Mutating a minibinder against a bacterial transcriptional regulator

The binder covers a mixed surface on the C-terminal domain of a bacterial transcriptional regulatory protein: a helix rich in lysine and arginine, neighbouring short strands, and loops bearing acidic and hydrophobic side chains. The binder itself is a helical protein of 73 residues. All structures and binding effects described here are predicted by computation, and none is measured in a laboratory.

Target: MARVKAVLRRAGAPSVQAAGLVLDEGRSIATLHGRDLDLTAVEFKLLSFLTANPGRIYSRTQLMDRIYPAQRTVGDRTIDSHIKKLRKKIALAAPDEDLIHSVYGVGYKFEAETMI

Starting binder: PNHDDDIINTIIAIIIIITVIYLYRRGRPLEKRIVRRLYRLAKLLYYGADDPDEYGLYLMDQFRKVFRRIRAQ

Structure prediction before any mutation:
Amino acid sequence: MARVKAVLRRAGAPSVQAAGLVLDEGRSIATLHGRDLDLTAVEFKLLSFLTANPGRIYSRTQLMDRIYPAQRTVGDRTIDSHIKKLRKKIALAAPDEDLIHSVYGVGYKFEAETMI
Amino acid sequence: PNHDDDIINTIIAIIIIITVIYLYRRGRPLEKRIVRRLYRLAKLLYYGADDPDEYGLYLMDQFRKVFRRIRAQ
Repeated sequence: MARVKAVLRRAGAPSVQAAGLVLDEGRSIATLHGRDLDLTAVEFKLLSFLTANPGRIYSRTQLMDRIYPAQRTVGDRTIDSHIKKLRKKIALAAPDEDLIHSVYGVGYKFEAETMI
Repeated sequence: PNHDDDIINTIIAIIIIITVIYLYRRGRPLEKRIVRRLYRLAKLLYYGADDPDEYGLYLMDQFRKVFRRIRAQ
């Protein structure tokens, strides 16, 4: 039954599935290797947006527009704070992994770690 | 809840990161278990601080790359 639900989800990139990351958009719950990440609503939106196109770099402006539509009075550095907190929660669930990467001066991306 | 401790912890994390990256790029032998412990410690110190900084996030990613390469040896 759980496999049918995963198959009916938006076509997730193989790297998201290979990372052991499961997103339940109906409940805003994300698990990594079966462990609940305990994300806030903003953190979940951010993770969901980044994982929709793994490897794609999203600028702070793109992330702000997605998270805070209608351009609320929130500065671009708010995204850095949310990214930092999201990476902290990922690190708690998987201490040797970091799925959200920073591209200095450009933005952020999701990229699953490839084991050798 | 010490804000000054967050600043100190961030500085310590950055020093750890830069030192490991420097030693790796110089070709120095790095023991896997020590680098793993330092990587986990740097993450704990840096992510425990509530001070956003793009450069610090970038440095953590560079450390991650070094750790992955050492782990693969």

Each round mutates the running best, initially the starting binder, and is compared with it. Residues belong to the binder unless marked as the target's.

1. The first round makes E54Q and M60G, both in helix 3. E54 forms a salt bridge with target R60, lies against target Y104 and hydrogen-bonds to the backbone of target G105, while M60 only grazes target R87. According to the structural model, the pair decreases binding, and it is dropped. The variant cannot be placed reliably on the target. Glutamine lacks the charge for a salt bridge and glycine tends to destabilize helices, so either could be responsible.

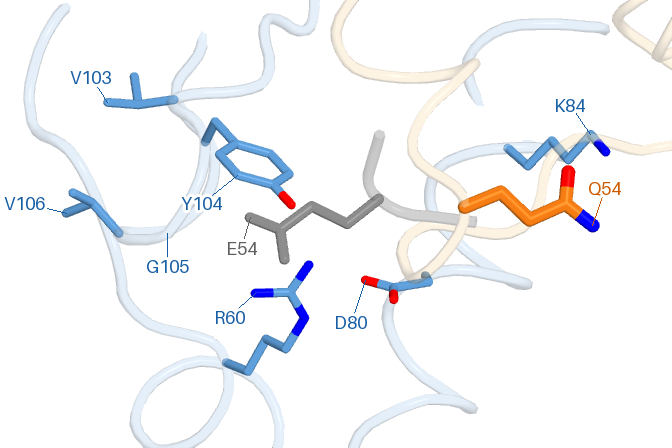
E54Q overlaid on the earlier pose near target R60, Y104 and G105, with the old side chain gray, the new one orange and target residues blue. Each close-up shows one of several predicted models, with close polar atoms joined by dashes; a bond that most other predictions lack is treated as absent in the text.

2. Next come Y47K and R71F. Y47, in helix 2, rests on target K84, R87, K88 and A91 and hydrogen-bonds to target R87; R71, in helix 3, pairs with target E113. The mutations are predicted to weaken affinity and are not kept. No dependable pose emerges, but a plausible cause is that lysine replaces a broad ring with a positive charge amid basic target residues.

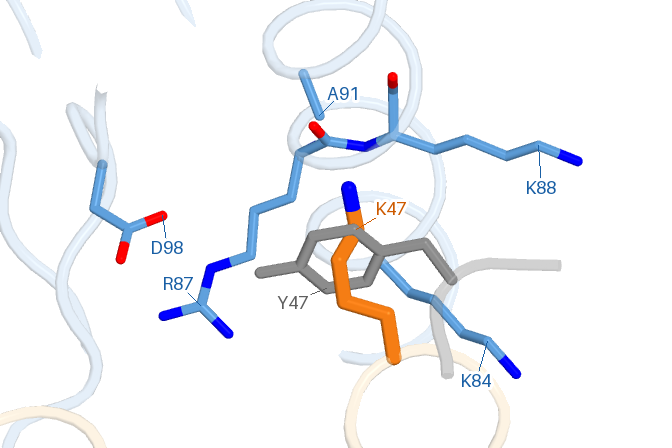
Y47K beside target K84, R87, K88 and A91.

3. R68L and R71L replace arginines near the end of helix 3, both salt-bridged to target E113. The computed verdict is stabilizing for binding, and this variant becomes the running best. L68 now lies against target M115, L71 makes no lasting contact, and P52 loses a backbone hydrogen bond to target R77. Hydrophobic contact with methionine may repay the lost salt bridges, or removing crowded positive charges may help.

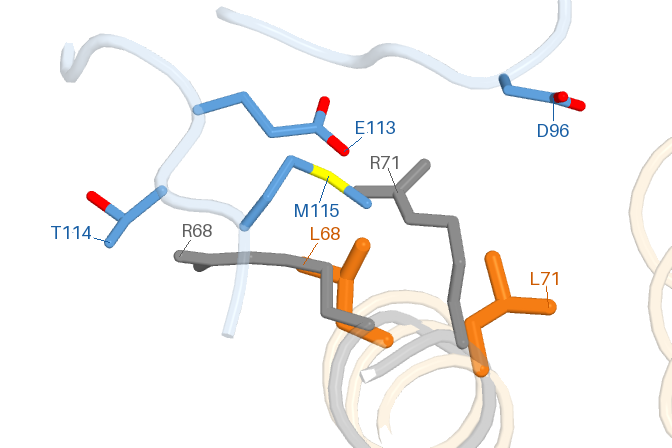
R68L and R71L near target E113 and M115.

4. This round combines K43H, Y46Q, Y55R and L57F. In helix 2, K43 hydrogen-bonds to the backbone of target P95 and E97, and Y46 holds target K84 through packing and a backbone hydrogen bond. In helix 3, Y55 touches target Y104, and L57 sits among target D80, I83, K84, R87 and Y108. Our model estimates that binding is greatly diminished, so the set is discarded. With no trustworthy pose and so many contacts altered together, no single mutation can be blamed.

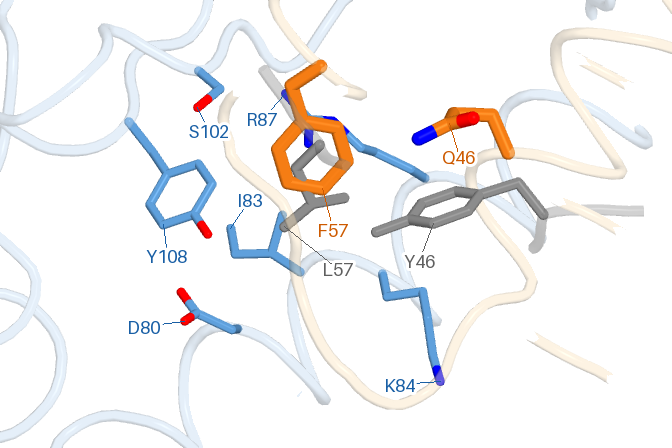
L57F and Y46Q around target D80, I83, K84, R87 and Y108.

5. The mutations are D51E, D53E, E54D and R64N. In the loop before helix 3, the backbone of D51 bonds to target K84, and D53 brushes target R77 and D80. E54 pairs with target R60, while R64 contacts target D98, H101 and E113. The predicted call is far worse, and the running best stands. The binder's placement is uncertain. Although the acid swaps preserve charge, they change reach, and asparagine has neither the length nor the charge of arginine.

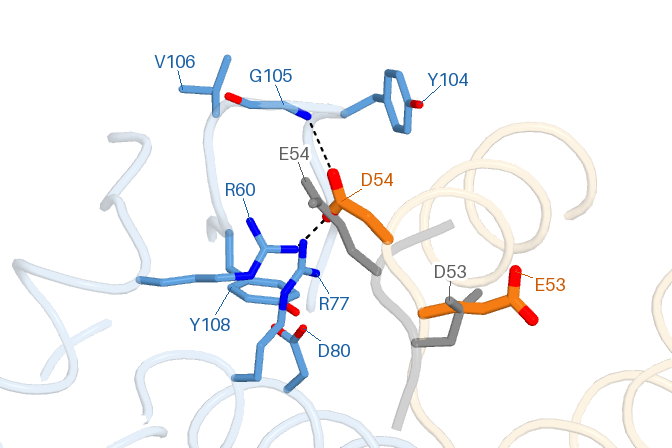
E54D and D53E near target R60, R77, D80 and Y104.

6. G48S changes a helix 2 residue with no stable target contact, and L57D changes the leucine lying against target I83, K84, R87 and Y108. The modelled grip on the target tightens, and both are carried forward. S48 skims target K88, D57 touches target S102, and K43 gains contact with target A91, although E54 loses its bridge to target R60. These contacts do not clearly explain the gain. An acid may suit the basic surroundings, and serine may steady the helix better than glycine.

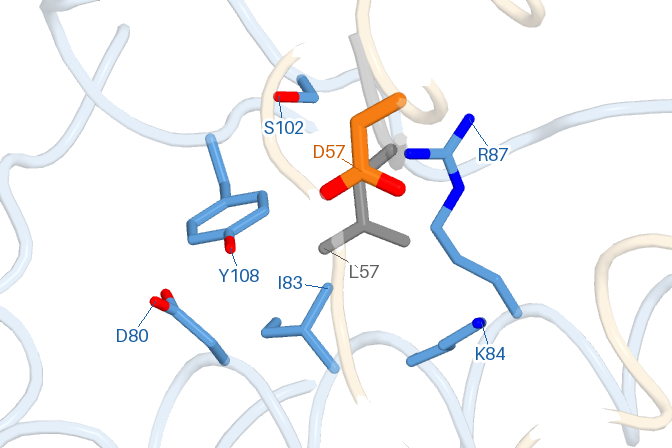
L57D among target K84, R87, S102 and Y108.

7. Here I8R, P52S, D61E and F67V are made together. I8, in helix 1, is off the interface, and loop residue P52 touches target D80 and S81. In helix 3, D61 bridges to target R87 and bonds to the backbone of target S102, close to the like charge of target D98; F67 rests on target D96. The structural model indicates increased binding, making this the running best. E61 keeps those bonds without the close approach to target D98, which may relieve repulsion. V67 meets target M115, S52 stays on target D80, and R8 touches nothing. Y39 shifts from target D96 to target D98 and M115, and R36 lets go of target D96.

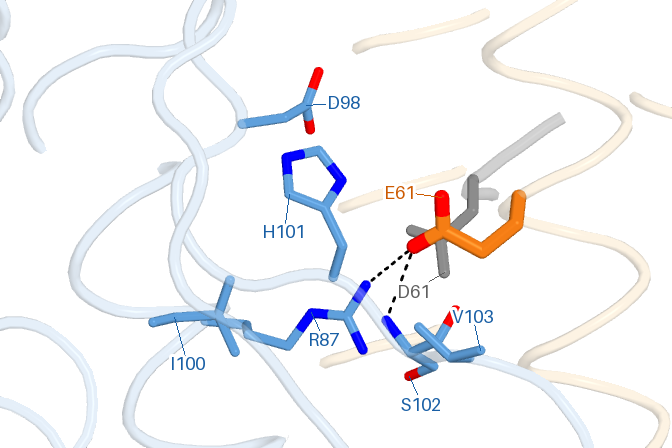
D61E with target R87, D98, H101 and S102.

8. This variant carries Y47L, S48Q, E54W and E61Y. Y47 hydrogen-bonds to target R87 and S48 to target K88, while E54 again pairs with target R60, and E61 with target R87. Predicted affinity weakens sharply, and the variant is set aside. W54 spreads over target R60 and Y104 through Y108, but Y61 has no lasting contact, and L47 and Q48 lack their predecessors' hydrogen bonds. The added surface apparently cannot make up for the lost polar pairings.

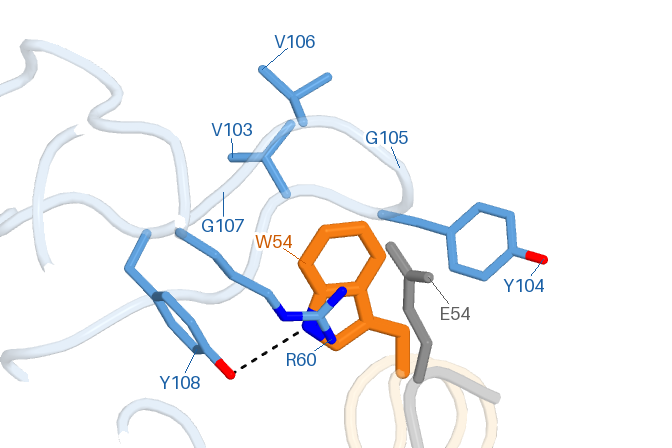
W54, from the E54W mutation, by target R60, Y104, G105 and Y108.

9. D6S alters a helix 1 residue away from the target, and Y46M replaces the tyrosine that holds target K84. The computed verdict is destabilizing for binding, so neither is kept. S6 makes no contact, and M46 scarcely reaches target K84, losing the backbone hydrogen bond. Y47 and E61 also lose their bonds to target R87, though D57 gains one. Y46M is the likelier cause, perhaps because the ring helps seat the end of helix 2.

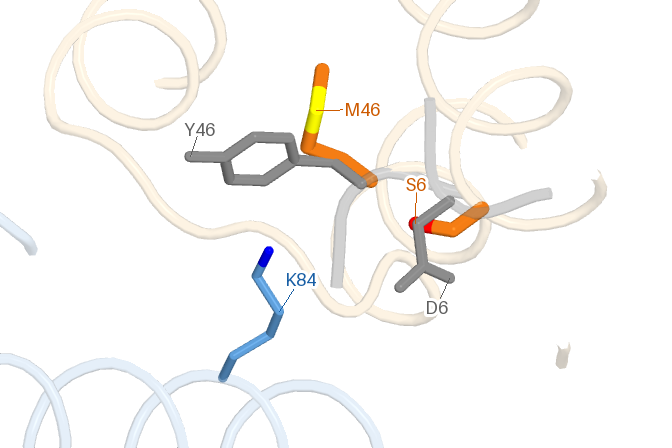
Y46M and D6S, with target K84.

10. The mutations are R33E, at a helix 2 position without target contact, and L68K, where leucine leans on target M115. Our model estimates a boost in binding, and both join the running best. K68 keeps that contact and adds a salt bridge to target E113, while D57 loses a hydrogen bond to target S102. Lysine probably serves both partners, with its carbon chain on the methionine and its amine at the glutamate. E33 touches nothing but could contribute indirectly.

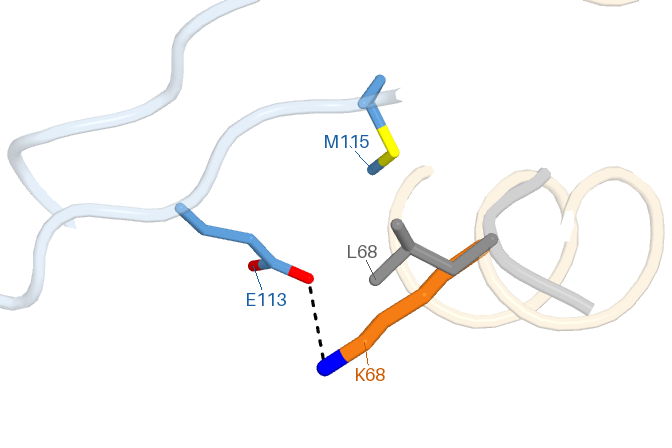
L68K beside target E113 and M115.

11. N2S and D5E lie near the N-terminus, D53G in the loop before helix 3, and M60L within that helix. None of the old residues steadily touches the target. The predicted call is better, and the variant becomes the running best. The new residues make no steady contact either, yet Y47 gains packing on target A91 and D57 forms a salt bridge with target R87. The effect seems indirect, possibly through loop flexibility or helix packing.

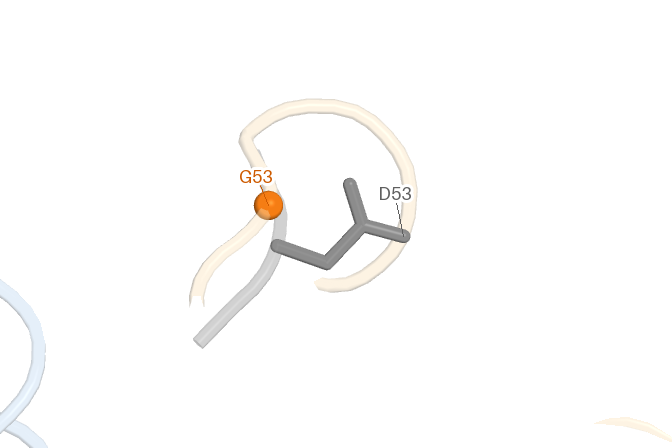
D53G, with no target residue near enough to draw.

12. Y39H, Y46H, Y47F and E61L are tried together. Y39 hydrogen-bonds to target D98 and touches target M115, Y46 holds target K84, and Y47 and E61 both bond to target R87. The modelled grip loosens greatly, and the running best is unchanged. No convincing pose is found. Phenylalanine lacks the hydroxyl and leucine the charge to engage target R87, which may account for part of the loss.

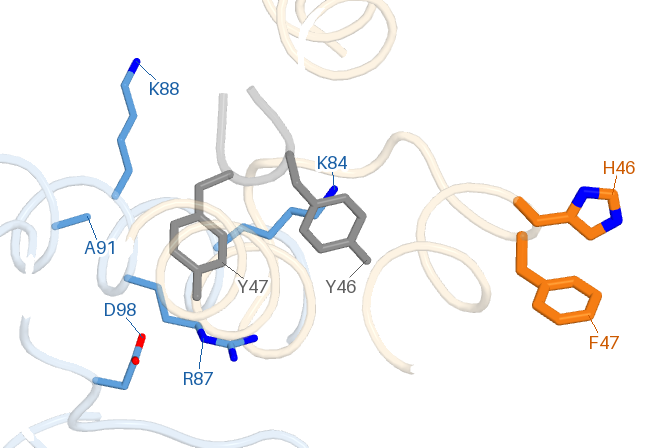
Y47F and Y46H overlaid on the earlier pose near target K84, R87, K88 and A91.

13. R36Y replaces a helix 2 arginine bonded to the backbone of target I116, and K68L replaces the lysine spanning target E113 and M115. According to the structural model, binding decreases, and the pair is dropped. Y36 hydrogen-bonds to target D96 and touches target M115 and I116, while L68 retains only target M115. Y39 loses packing on target D98, and L71 on target M115. Together with round 10, this suggests that the salt bridge at 68 is useful, though neither round isolates it.

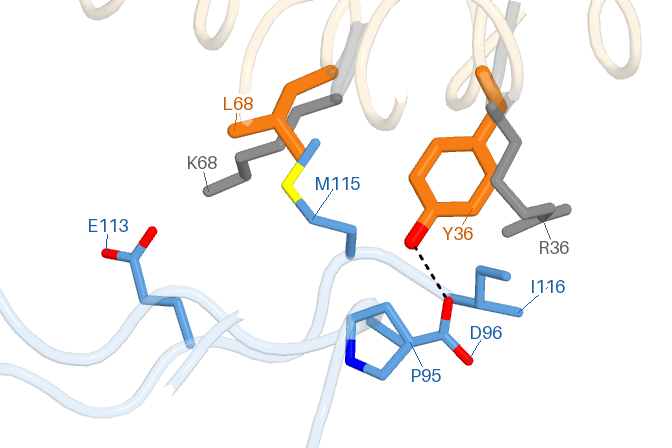
R36Y and K68L near target D96, E113, M115 and I116.

14. This round makes R8I, Y46M, D57M and E61D. R8 is off the interface and Y46 holds target K84. D57 and E61 both pair with target R87, and hydrogen-bond to target Y108 and S102 respectively. Affinity is predicted to weaken substantially, so the set is discarded. I8 touches nothing, and M46 hardly meets target K84. M57 packs against that lysine but loses the aspartate's bonds, and D61 keeps only its salt bridge. The loop also rearranges, with D50 and S52 bonding to target K84 in place of D51. The thinner polar network probably contributes.

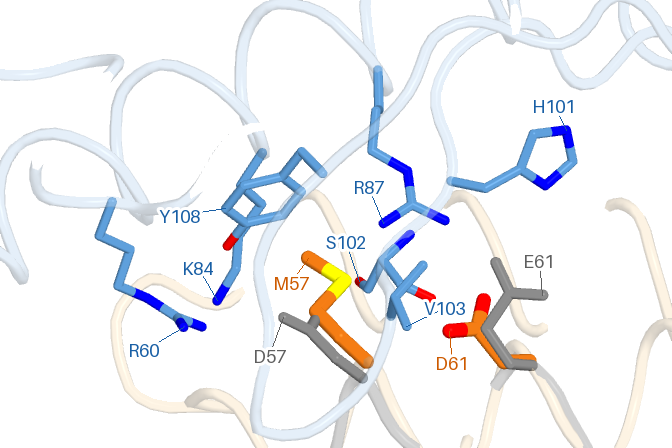
D57M and E61D among target K84, R87, S102 and Y108.

15. Y46A removes the ring beside target K84, and K68R lengthens the side chain contacting target E113 and M115. The computed verdict is strongly destabilizing for binding, and neither is adopted. R68 keeps both partners and adds a hydrogen bond to the backbone of target T114. A46 makes only glancing contact with target K84, and D50 loses its bond to target S81. The missing tyrosine is therefore the more probable cause.

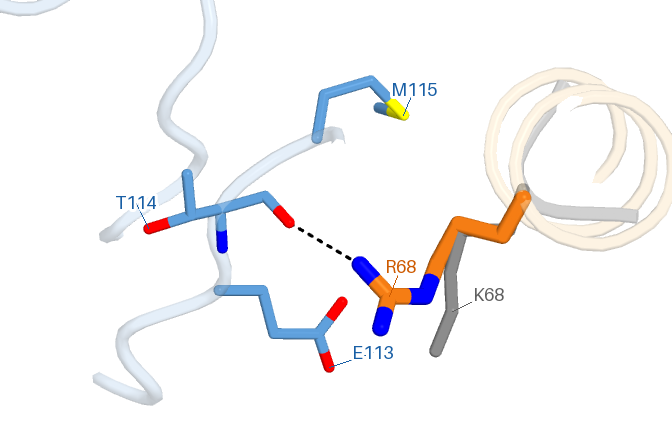
K68R with target E113, T114 and M115.

16. D51Y and S52N both fall in the loop. D51 binds target K84 through a salt bridge and its backbone, while S52 lightly touches target D80 and S81. Our model estimates essentially no change in binding, and the running best is retained. Y51 keeps the backbone bond and N52 settles against target D80, while the salt bridges at 51 and from D57 to target R87 disappear. At 51, the backbone may matter more than the charge.

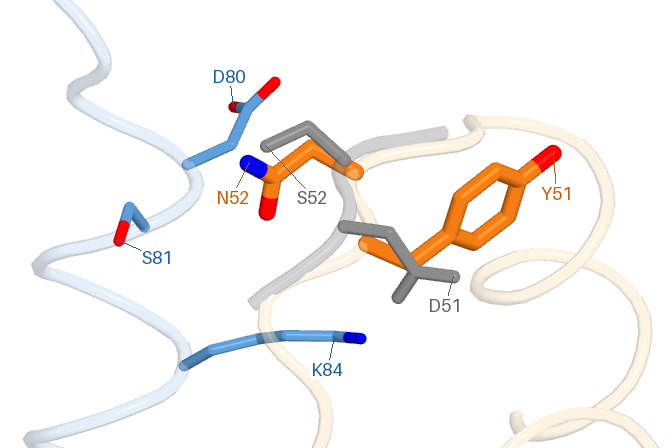
S52N and D51Y near target D80, S81 and K84.

The overall best is the round 11 design, which accumulates the mutations of rounds 3, 6, 7, 10 and 11. It is predicted to bind far better than the starting binder, with a confidently modelled interface.

Final binder: PSHDEDIRNTIIAIIIIITVIYLYRRGRPLEKEIVRRLYRLAKLLYYSADDSGEYGDYLLEQFRKVVKRILAQ

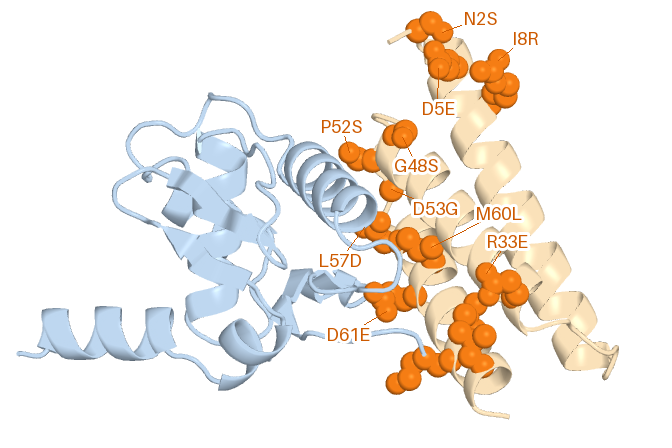
The final complex, with the target pale blue, the binder pale orange and side chains that differ from the start as orange spheres.

Mutations always come in groups here, so preferences at single positions are inferences. Against the target's basic helix, the predictions favor tyrosines at 46 and 47, a small polar S48 beside target K88, and a loop whose backbone can bond to target K84. Along helix 3 they favor acids: E54 for target R60, and D57 and E61 around target R87, with glutamate at 61 also reaching the backbone of target S102.

The target's acidic loop is met by R40, K43 and Y39. Its E113 and M115 appear to suit long basic residues at 64 and 68, with hydrophobic V67 and L71 alongside the methionine.

The predictions argue against replacing Y46, Y47 or E54, putting uncharged residues at 61, and trading polar pairings for hydrophobic bulk, since every variant that replaces one of those tyrosines or glutamates fares worse. The side chains at 51 and 52 appear more tolerant.